Side-chain replacements in a minibinder against a Streptosporangiales ATPase

The target was a histidine kinase-, DNA gyrase B-, and HSP90-like ATPase from Streptosporangiales, possibly a single domain of it.

Target sequence: MIGKIANGPASTCGGGLATGSTGGAADGGFAVALRRCLDEWSRRTGIAVETWALPAGEVPLRAARAVPAAIREALTLAGRETAAVSLVSVAVTGGAGGLRMTVSDNGAGLPVDESGPEVMAMRAAFAAVGGTISVRAVPGEGTTVTGVLPPRRPGRRRP

Starting minibinder: STRLEFIKRLFKLLDRKSDPEVLAEIRVSRKSILDEIMELLRESGPEEEGKQIFSRAEKRIVKLDKELNGSSEASKRRALRELFKIIRFLLAAV

Folding the sequences together gives this model.
Amino acid sequence: MIGKIANGPASTCGGGLATGSTGGAADGGFAVALRRCLDEWSRRTGIAVETWALPAGEVPLRAARAVPAAIREALTLAGRETAAVSLVSVAVTGGAGGLRMTVSDNGAGLPVDESGPEVMAMRAAFAAVGGTISVRAVPGEGTTVTGVLPPRRPGRRRP
Amino acid sequence: STRLEFIKRLFKLLDRKSDPEVLAEIRVSRKSILDEIMELLRESGPEEEGKQIFSRAEKRIVKLDKELNGSSEASKRRALRELFKIIRFLLAAV
């Protein structure tokens, strides 16, 4: 039970995609699996989730690994403020040409522990695939996590 | 750019939202604000995901604009705060 509780809500969201997003074409792929994880988290916590955009098709493997892992950690942070957070807004845009992930809550915007396990884990997940994470808390407005995977551009030199 | 300076000025106005003169200025400028947000959304992102974001933003902004026109001062401040959150989300998401 300890492993389930410690990683249950966030792990279910990220864990459902950890099997290589094998939801496949039959199940609608990455976006369907992610939406299912978000809905499960929403039911469990009572916090509404509003999805503004999800990729229509498959995403590169690096995104399929990094995005669910980072969303799991961002949801864990938001879930610690259940009395203050009533809405989380999510957008995942892009694909083969680069990707951006945004998770924003309407909580208290308390200072973020940059050395905390959730922030370190989401930064590590994106860094492992060449991306970056930004976390910005605004007092009274909430916290926004942004992840960016730049486009892969095979070229002789970078612009 | 001109759009970046507009957004910076909007942030300053929203930070001072308790000032009656700022609220009056935002009310007068709200259509221009909504138009700039819509233009930002059109300039950004992959076509399909941009359309999803644009549609949701348009619906939310139209609803907030209605609240800005016909509500008490407290409701107008809430709508402006919601508009600020939407702007911040869109700037992060696109």

All structures here were computed models of the two proteins together, and all binding outcomes were predicted from them, not measured.

The first trial made three replacements in the binder: P to L at position 46, A to N at position 92 and V to Q at position 94. The predicted outcome for binding was a large decline. The binder's loop residue P46 had rested on target G94, A92 in helix 4 had hydrogen-bonded through its backbone to target R100 and T102, and the terminal V94 had grazed R100. The variant could not be placed reliably on the target, and no single replacement could be blamed. The starting design remained the incumbent, the best design so far.

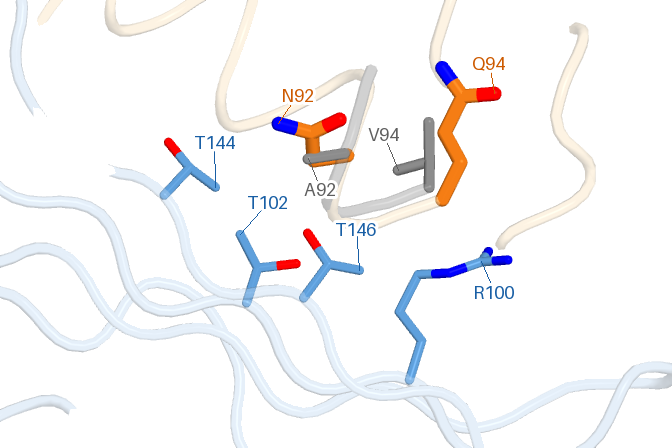
A to N at position 92 and V to Q at position 94, with old side chains gray, new ones orange, and target R100, T102, T144 and T146 blue. Here and below, any dashes link polar atoms that lie close in one sampled model; the text follows the consensus of the predictions, so the two can differ.

The second trial, I to S at position 86, was predicted to reduce affinity. In helix 4, the isoleucine had lain against target W52, whereas the serine hardly reached it. A small polar side chain presumably made a poor partner for the broad, largely nonpolar tryptophan ring.

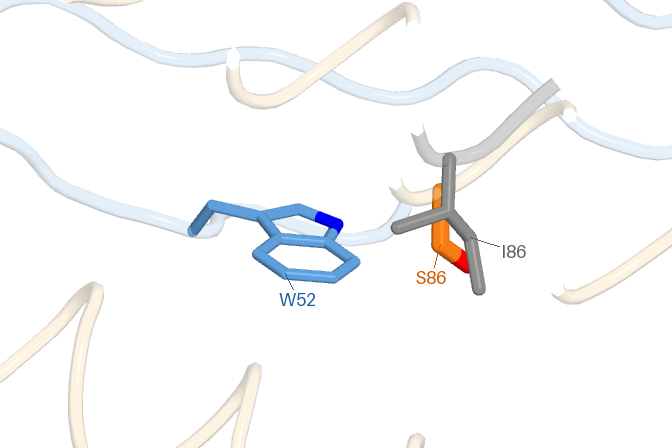
I to S at position 86, with target W52.

The third trial flagged E to K at position 49 as probably looser than the incumbent. The glutamate, in helix 3, had leaned on target P55 and T93. The lysine found no lasting partner, and binder P46 also lost its contact with target G94. No salt bridge had been broken, so the long, positive side chain may simply have fitted this spot badly.

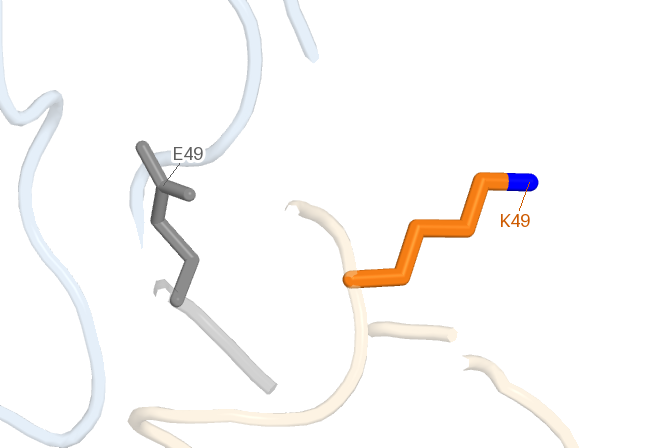
E to K at position 49, with the old binder laid onto the new pose and no target residue near enough to draw.

The fourth trial changed R to A at position 60 and A to G at position 92. Predicted binding fell steeply. Binder R60, in helix 3, had formed a salt bridge with target E50, which alanine could not supply, and glycine may have loosened the end of helix 4. With no dependable model of the new complex, both explanations remained inferences.

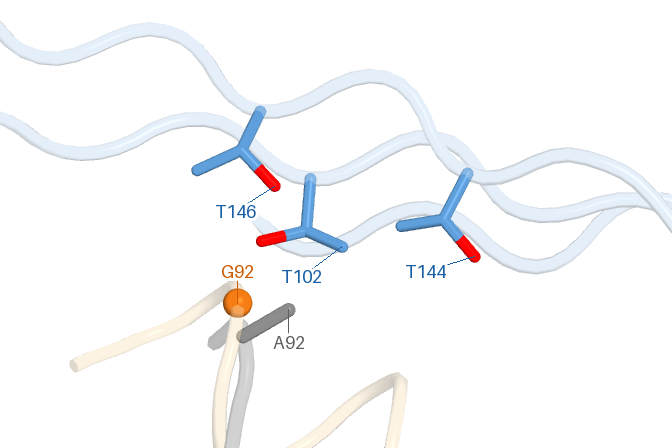
A to G at position 92, with target T102, T144 and T146.

The fifth trial combined K to T at position 85, R to F at position 88 and A to K at position 92, and was predicted to reduce affinity greatly. Binder K85 had lain against target E141, and R88 against target V138, while A92 had supplied backbone hydrogen bonds. Removing positive charges near a glutamate could have hurt, as could bulk at position 92, but the binder's placement became too uncertain to tell.

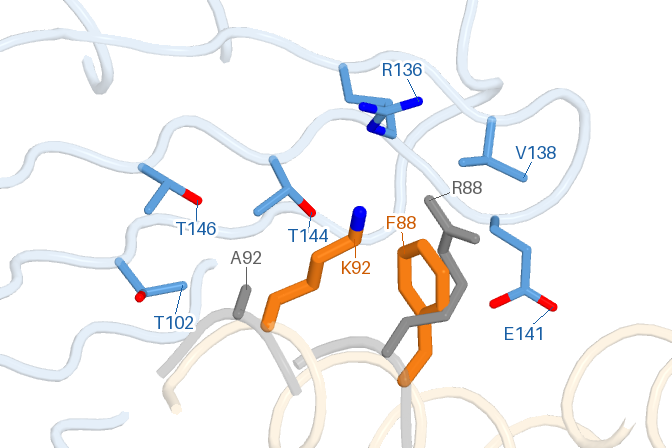
A to K at position 92 and R to F at position 88, with target residues including T102, R136, V138 and E141.

In the sixth trial, I to D at position 53 with F to M at position 89 came out as probably far looser than the incumbent. Binder I53, in helix 3, had sat against target W52 and A53. Binder F89, in helix 4, had covered target W52 and the strand residues S89, V90, A91, T102 and S104. No trustworthy arrangement emerged for the variant. A charge at a nonpolar contact and the loss of a flat ring were both plausible costs.

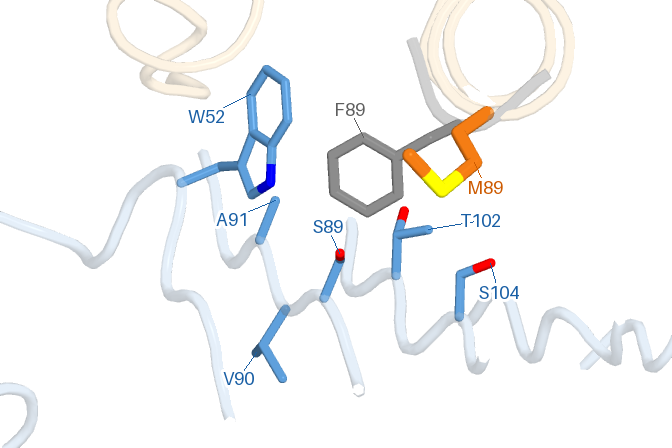
F to M at position 89, with the variant laid onto the earlier design's pose beside target W52, S89, V90, A91, T102 and S104.

The seventh trial made three replacements: L to H at position 14, E to S at position 49 and R to V at position 56. The predicted outcome was an improvement. In helix 1, L14 had made no lasting target contact, but H14 hydrogen-bonded to target E141. Binder S49 still touched target T93, though no longer P55. In helix 3, V56 gave up the arginine's salt bridge to target E50 and its hydrogen bond to the target T51 backbone, yet stayed against target W52, which binder A57 now reached too. Shorter side chains may have let the helix settle closer, although no replacement was tested alone. All three were carried forward in the new incumbent.

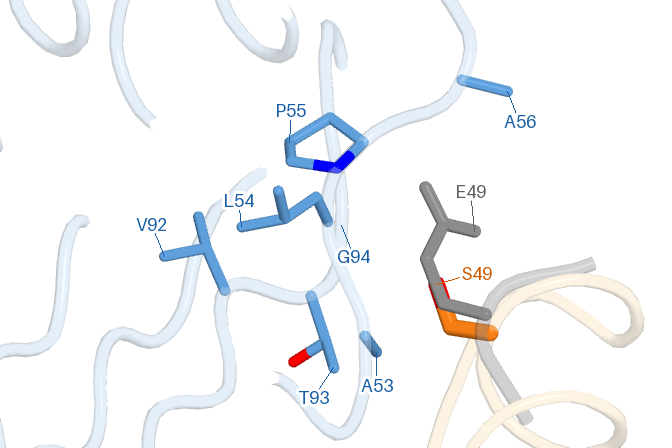
E to S at position 49, with target residues including P55, T93 and G94.

The eighth trial, F to L at position 89 with A to G at position 92, was computed to be strongly affinity-reducing. The phenylalanine had spanned target W52 and the neighbouring strands, and the alanine's backbone had bonded to target R100. The variant had no convincing position on the target. Leucine kept the hydrophobic character but lacked the ring's flat face, though this trial alone could not separate its effect from the glycine's.

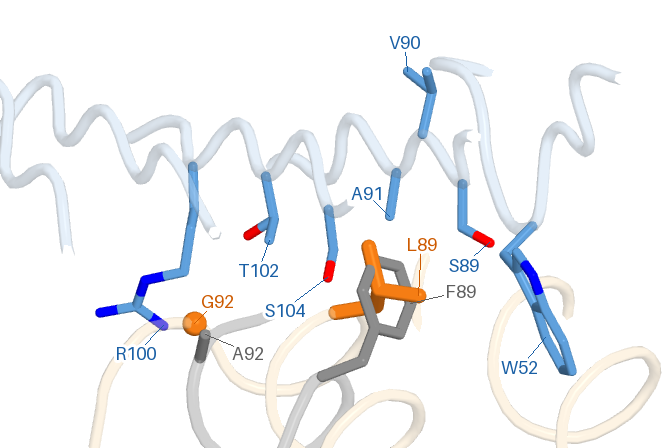
F to L at position 89 and A to G at position 92, with target residues including W52, A91, R100 and T102.

The ninth trial marked A to G at position 92, by itself, as probably looser than the incumbent. The contacts did not explain this: G92 kept the backbone bond to target R100 and added one to T102, while the backbone of binder A93 bonded to target T93. Glycine's weak tendency to form helices was a possible cause. The loss was milder than in the eighth trial, implying that leucine at position 89 had done additional harm there.

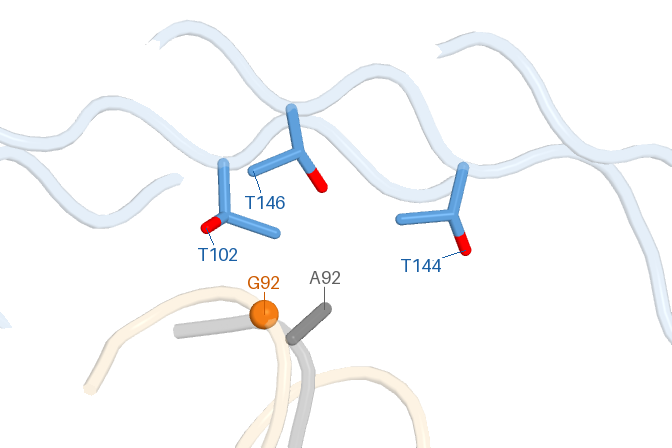
A to G at position 92, with target T102, T144 and T146.

The tenth trial changed I to F at position 53, and predicted binding declined. The phenylalanine met target W52 and A53, as the isoleucine had. However, binder S49 left target T93, and binder Q52 lost both its contact with target A53 and its hydrogen bond to the target L54 backbone. The larger ring seemed to keep its own contacts at its neighbours' expense.

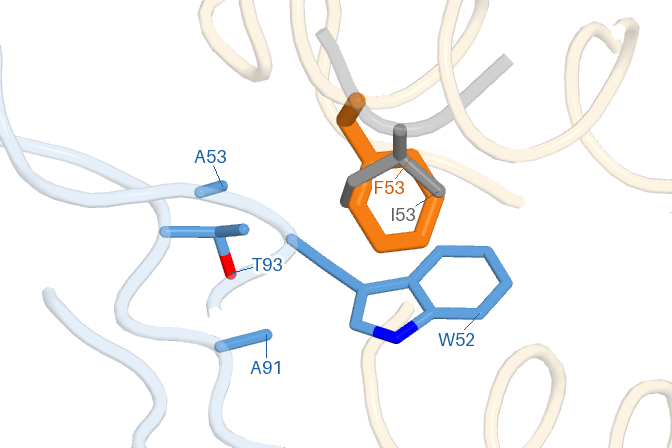
I to F at position 53, with target W52, A53, A91 and T93.

For the eleventh trial, S to H at position 49, V to F at position 56 and F to T at position 89, the prediction was much lower affinity. Binder S49 had touched target T93, and V56 and F89 had both lain against target W52. The new contacts could not be modelled with confidence. Added bulk on helix 3, loss of the ring on helix 4, or both may have spoiled the fit.

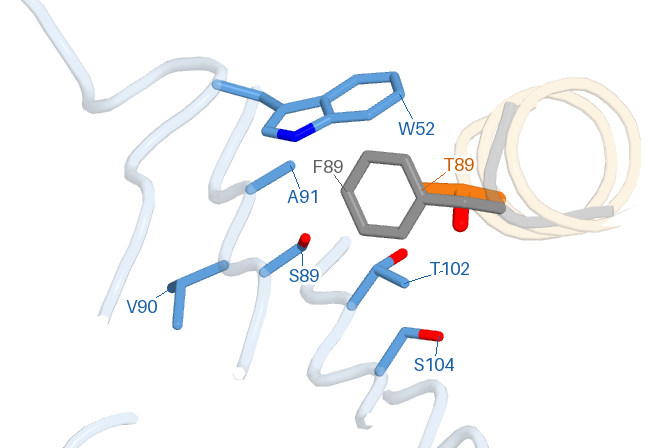
F to T at position 89, with target W52, S89, V90, A91, T102 and S104.

The twelfth trial flagged P to D at position 46 with R to K at position 60 as probably tighter than the incumbent. The aspartate stayed against target G94 and added a hydrogen bond to its backbone, something a proline side chain cannot offer. The lysine preserved the salt bridge to target E50 and the contact with W52, and also lay against E50. Elsewhere, the binder's A93 backbone bonded to target T93, while H14 lost its bond to target E141 and R88 left target V138. Either replacement could have supplied the gain, and both passed into the new incumbent.

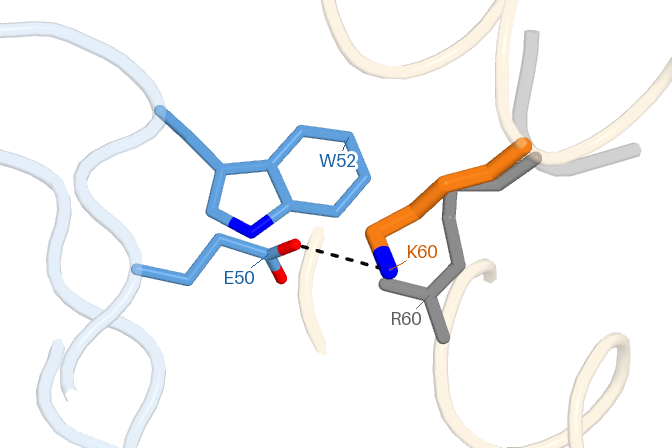
R to K at position 60, with target E50 and W52.

The thirteenth trial replaced Q with R at position 52, and the modelled outcome was a decline in binding. The arginine kept the hydrogen bond to the target L54 backbone but lost the glutamine's contact with target A53. Binder I86 also parted from target W52, suggesting that the longer, charged side chain had disturbed how the helices sat.

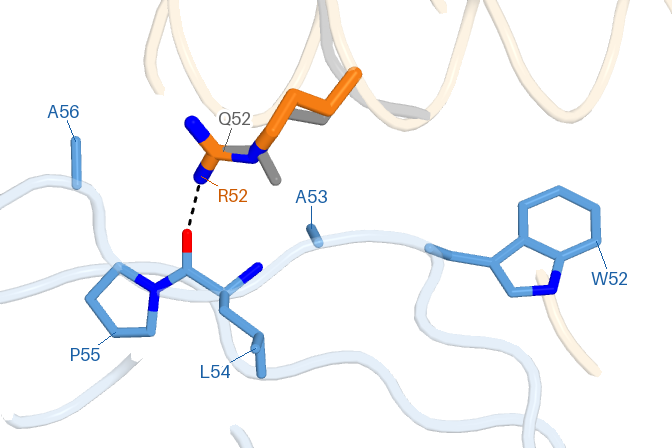
Q to R at position 52, with target W52, A53, L54, P55 and A56.

The fourteenth trial, Q to E at position 52, K to D at position 85 and F to I at position 89, was predicted to reduce affinity sharply. Binder E52 touched target W52 and A53 but no longer bonded to the L54 backbone. Binder D85 put a negative charge beside target E141, where the lysine had rested. Binder I89 reached only target W52 and S104, leaving much of the phenylalanine's patch uncovered. Binder A57 also left W52. New contacts from binder I53 to target T93 and from the V94 backbone to target R100 apparently did not compensate, and each replacement remained a suspect.

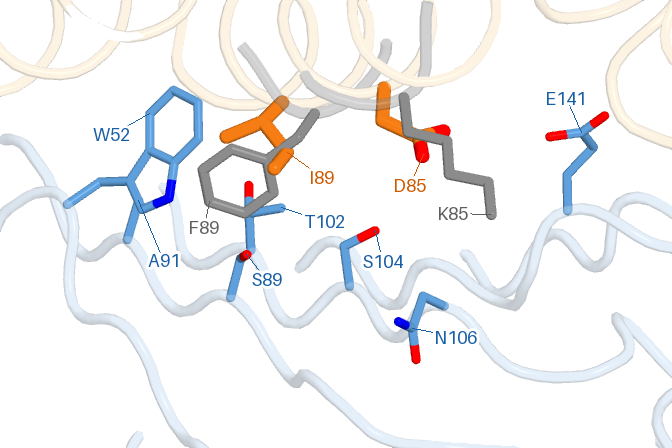
F to I at position 89 and K to D at position 85, with target residues including W52, S104, N106 and E141.

In the fifteenth trial, A to Q at position 93 came out as probably tighter than the incumbent. At the end of helix 4, the alanine's backbone had bonded to target T93. The glutamine bonded through its backbone to target R100 instead, and added a hydrogen bond to target T102, whose hydroxyl plausibly suited an amide. In a distant binder loop, the S18 backbone bonded to target E141, and R16 came against target R136 despite their like charges. This variant became the incumbent.

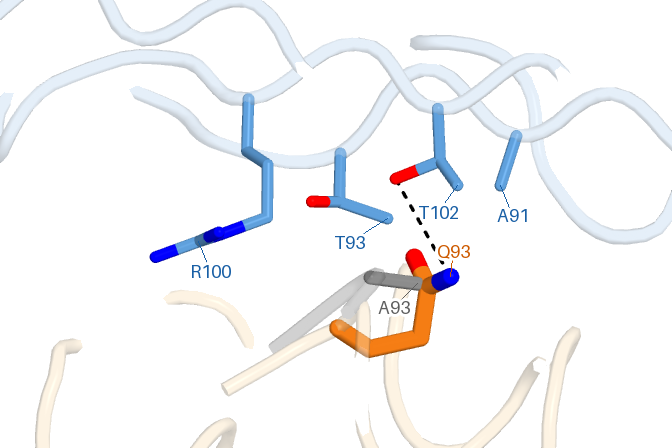
A to Q at position 93, with target A91, T93, R100 and T102.

The sixteenth trial changed I to R at position 7. The predicted outcome was a large decline. Neither side chain, in helix 1, held a lasting contact with the target. Binder R16 and S18 nevertheless lost their contacts with target R136 and E141, while binder K17 and R88 gained salt bridges to E141. The contacts did not account for so large a loss; perhaps the arginine disturbed the binder's own packing.

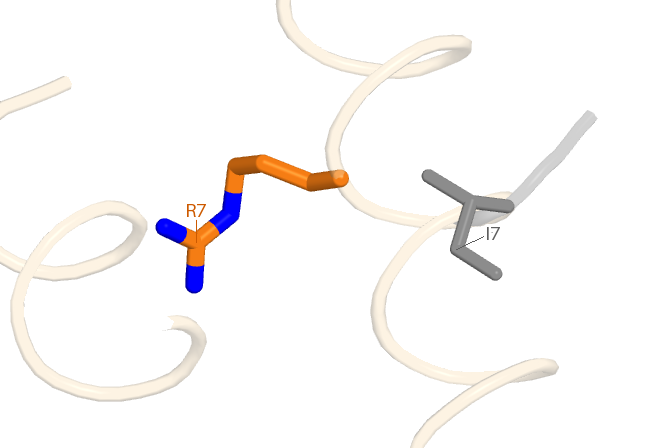
I to R at position 7, with the old binder laid onto the new pose and no target residue near enough to draw.

The seventeenth trial, I to V at position 53 with K to Q at position 85, was computed to be strongly affinity-reducing. The valine still met target W52 but no longer reached A53. Binder K85 had by then only brushed target N106, and the glutamine merely skimmed N106 and E141. Binder H14 bonded to target E141 and D15 met target V138, but R16 and S18 again lost their partners. The shorter side chain at position 53 was a plausible cause, though it was not isolated.

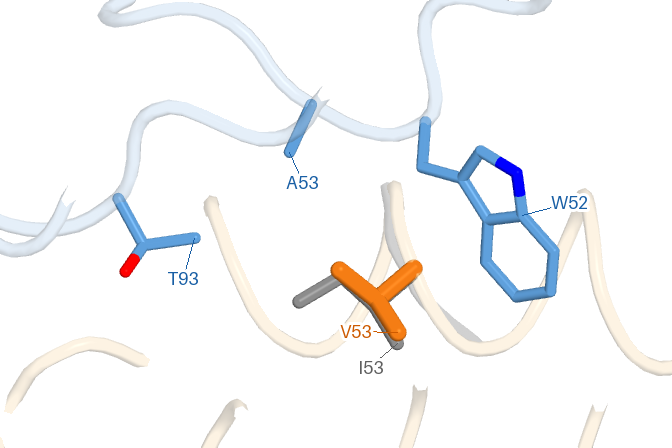
I to V at position 53, with target W52, A53 and T93.

The eighteenth trial marked I to R at position 7, R to K at position 9 and V to L at position 94 as probably looser than the incumbent. This time binder R7 approached the like charge of target R136, and binder R3 that of target R100. Position 9 still had no lasting target contact, and L94 grazed R100 as the valine had. Binder L41 and K60 gained packing against target T93 and E50 respectively, while the R16 and S18 contacts disappeared. Repulsion may have contributed, but the contacts did not make clear why the loss was smaller than with R7 alone.

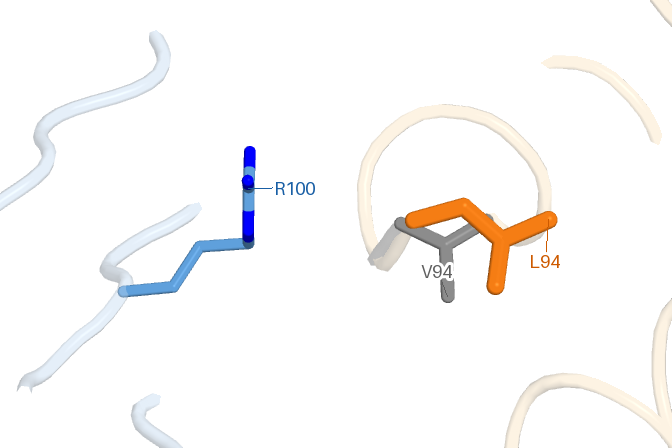
V to L at position 94, with target R100.

The best design overall was the incumbent from the fifteenth trial, carrying H14, D46, S49, V56, K60 and Q93. It was predicted to bind far better than the starting design, and its interface was modelled with confidence.

Final sequence: STRLEFIKRLFKLHDRKSDPEVLAEIRVSRKSILDEIMELLRESGDEESGKQIFSVAEKKIVKLDKELNGSSEASKRRALRELFKIIRFLLAQV

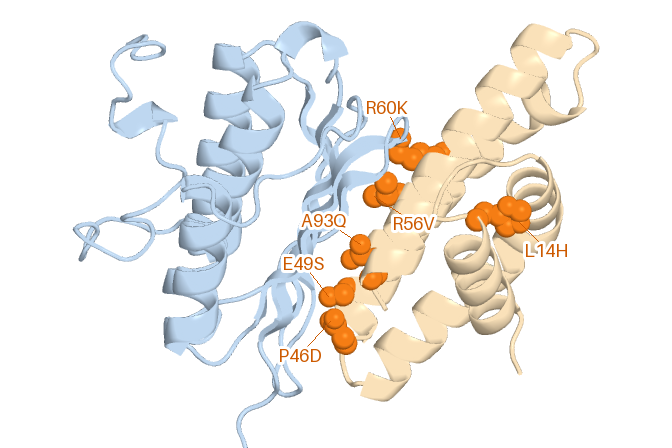
The whole final complex, with the target pale blue, the binder pale orange and side chains that differ from the start as orange spheres.

The predictions favored a binder that surrounded target W52 with nonpolar surface, supplied by I53, V56 and A57 in helix 3 and I86, F89 and L90 in helix 4. Phenylalanine at position 89 also covered the adjoining strands, and every variant lacking it fared far worse, although each carried other replacements. Isoleucine was preferred at positions 53 and 86, and alanine at position 92.

Around that centre, the predictions favored polar partners: aspartate at position 46 and serine at 49 for the target G94 backbone, glutamine at 52 for the target L54 backbone, lysine at 60 for target E50, and glutamine at 93 for target T102. Of the replacements kept, only the last was shown to help by itself. Target E141 was met by binder S18, R81, F84 and R88, suggesting a preference for positive or hydrogen-bonding neighbours.

The predictions disfavored serine at position 86, phenylalanine at 53, glycine at 92, lysine at 49, and arginine at 52 or at 7, even though position 7 lay off the interface. On the less direct evidence of combined replacements, they also argued against an acidic residue beside target E141, a shorter or charged residue at position 53, and giving up the aromatic ring at position 89.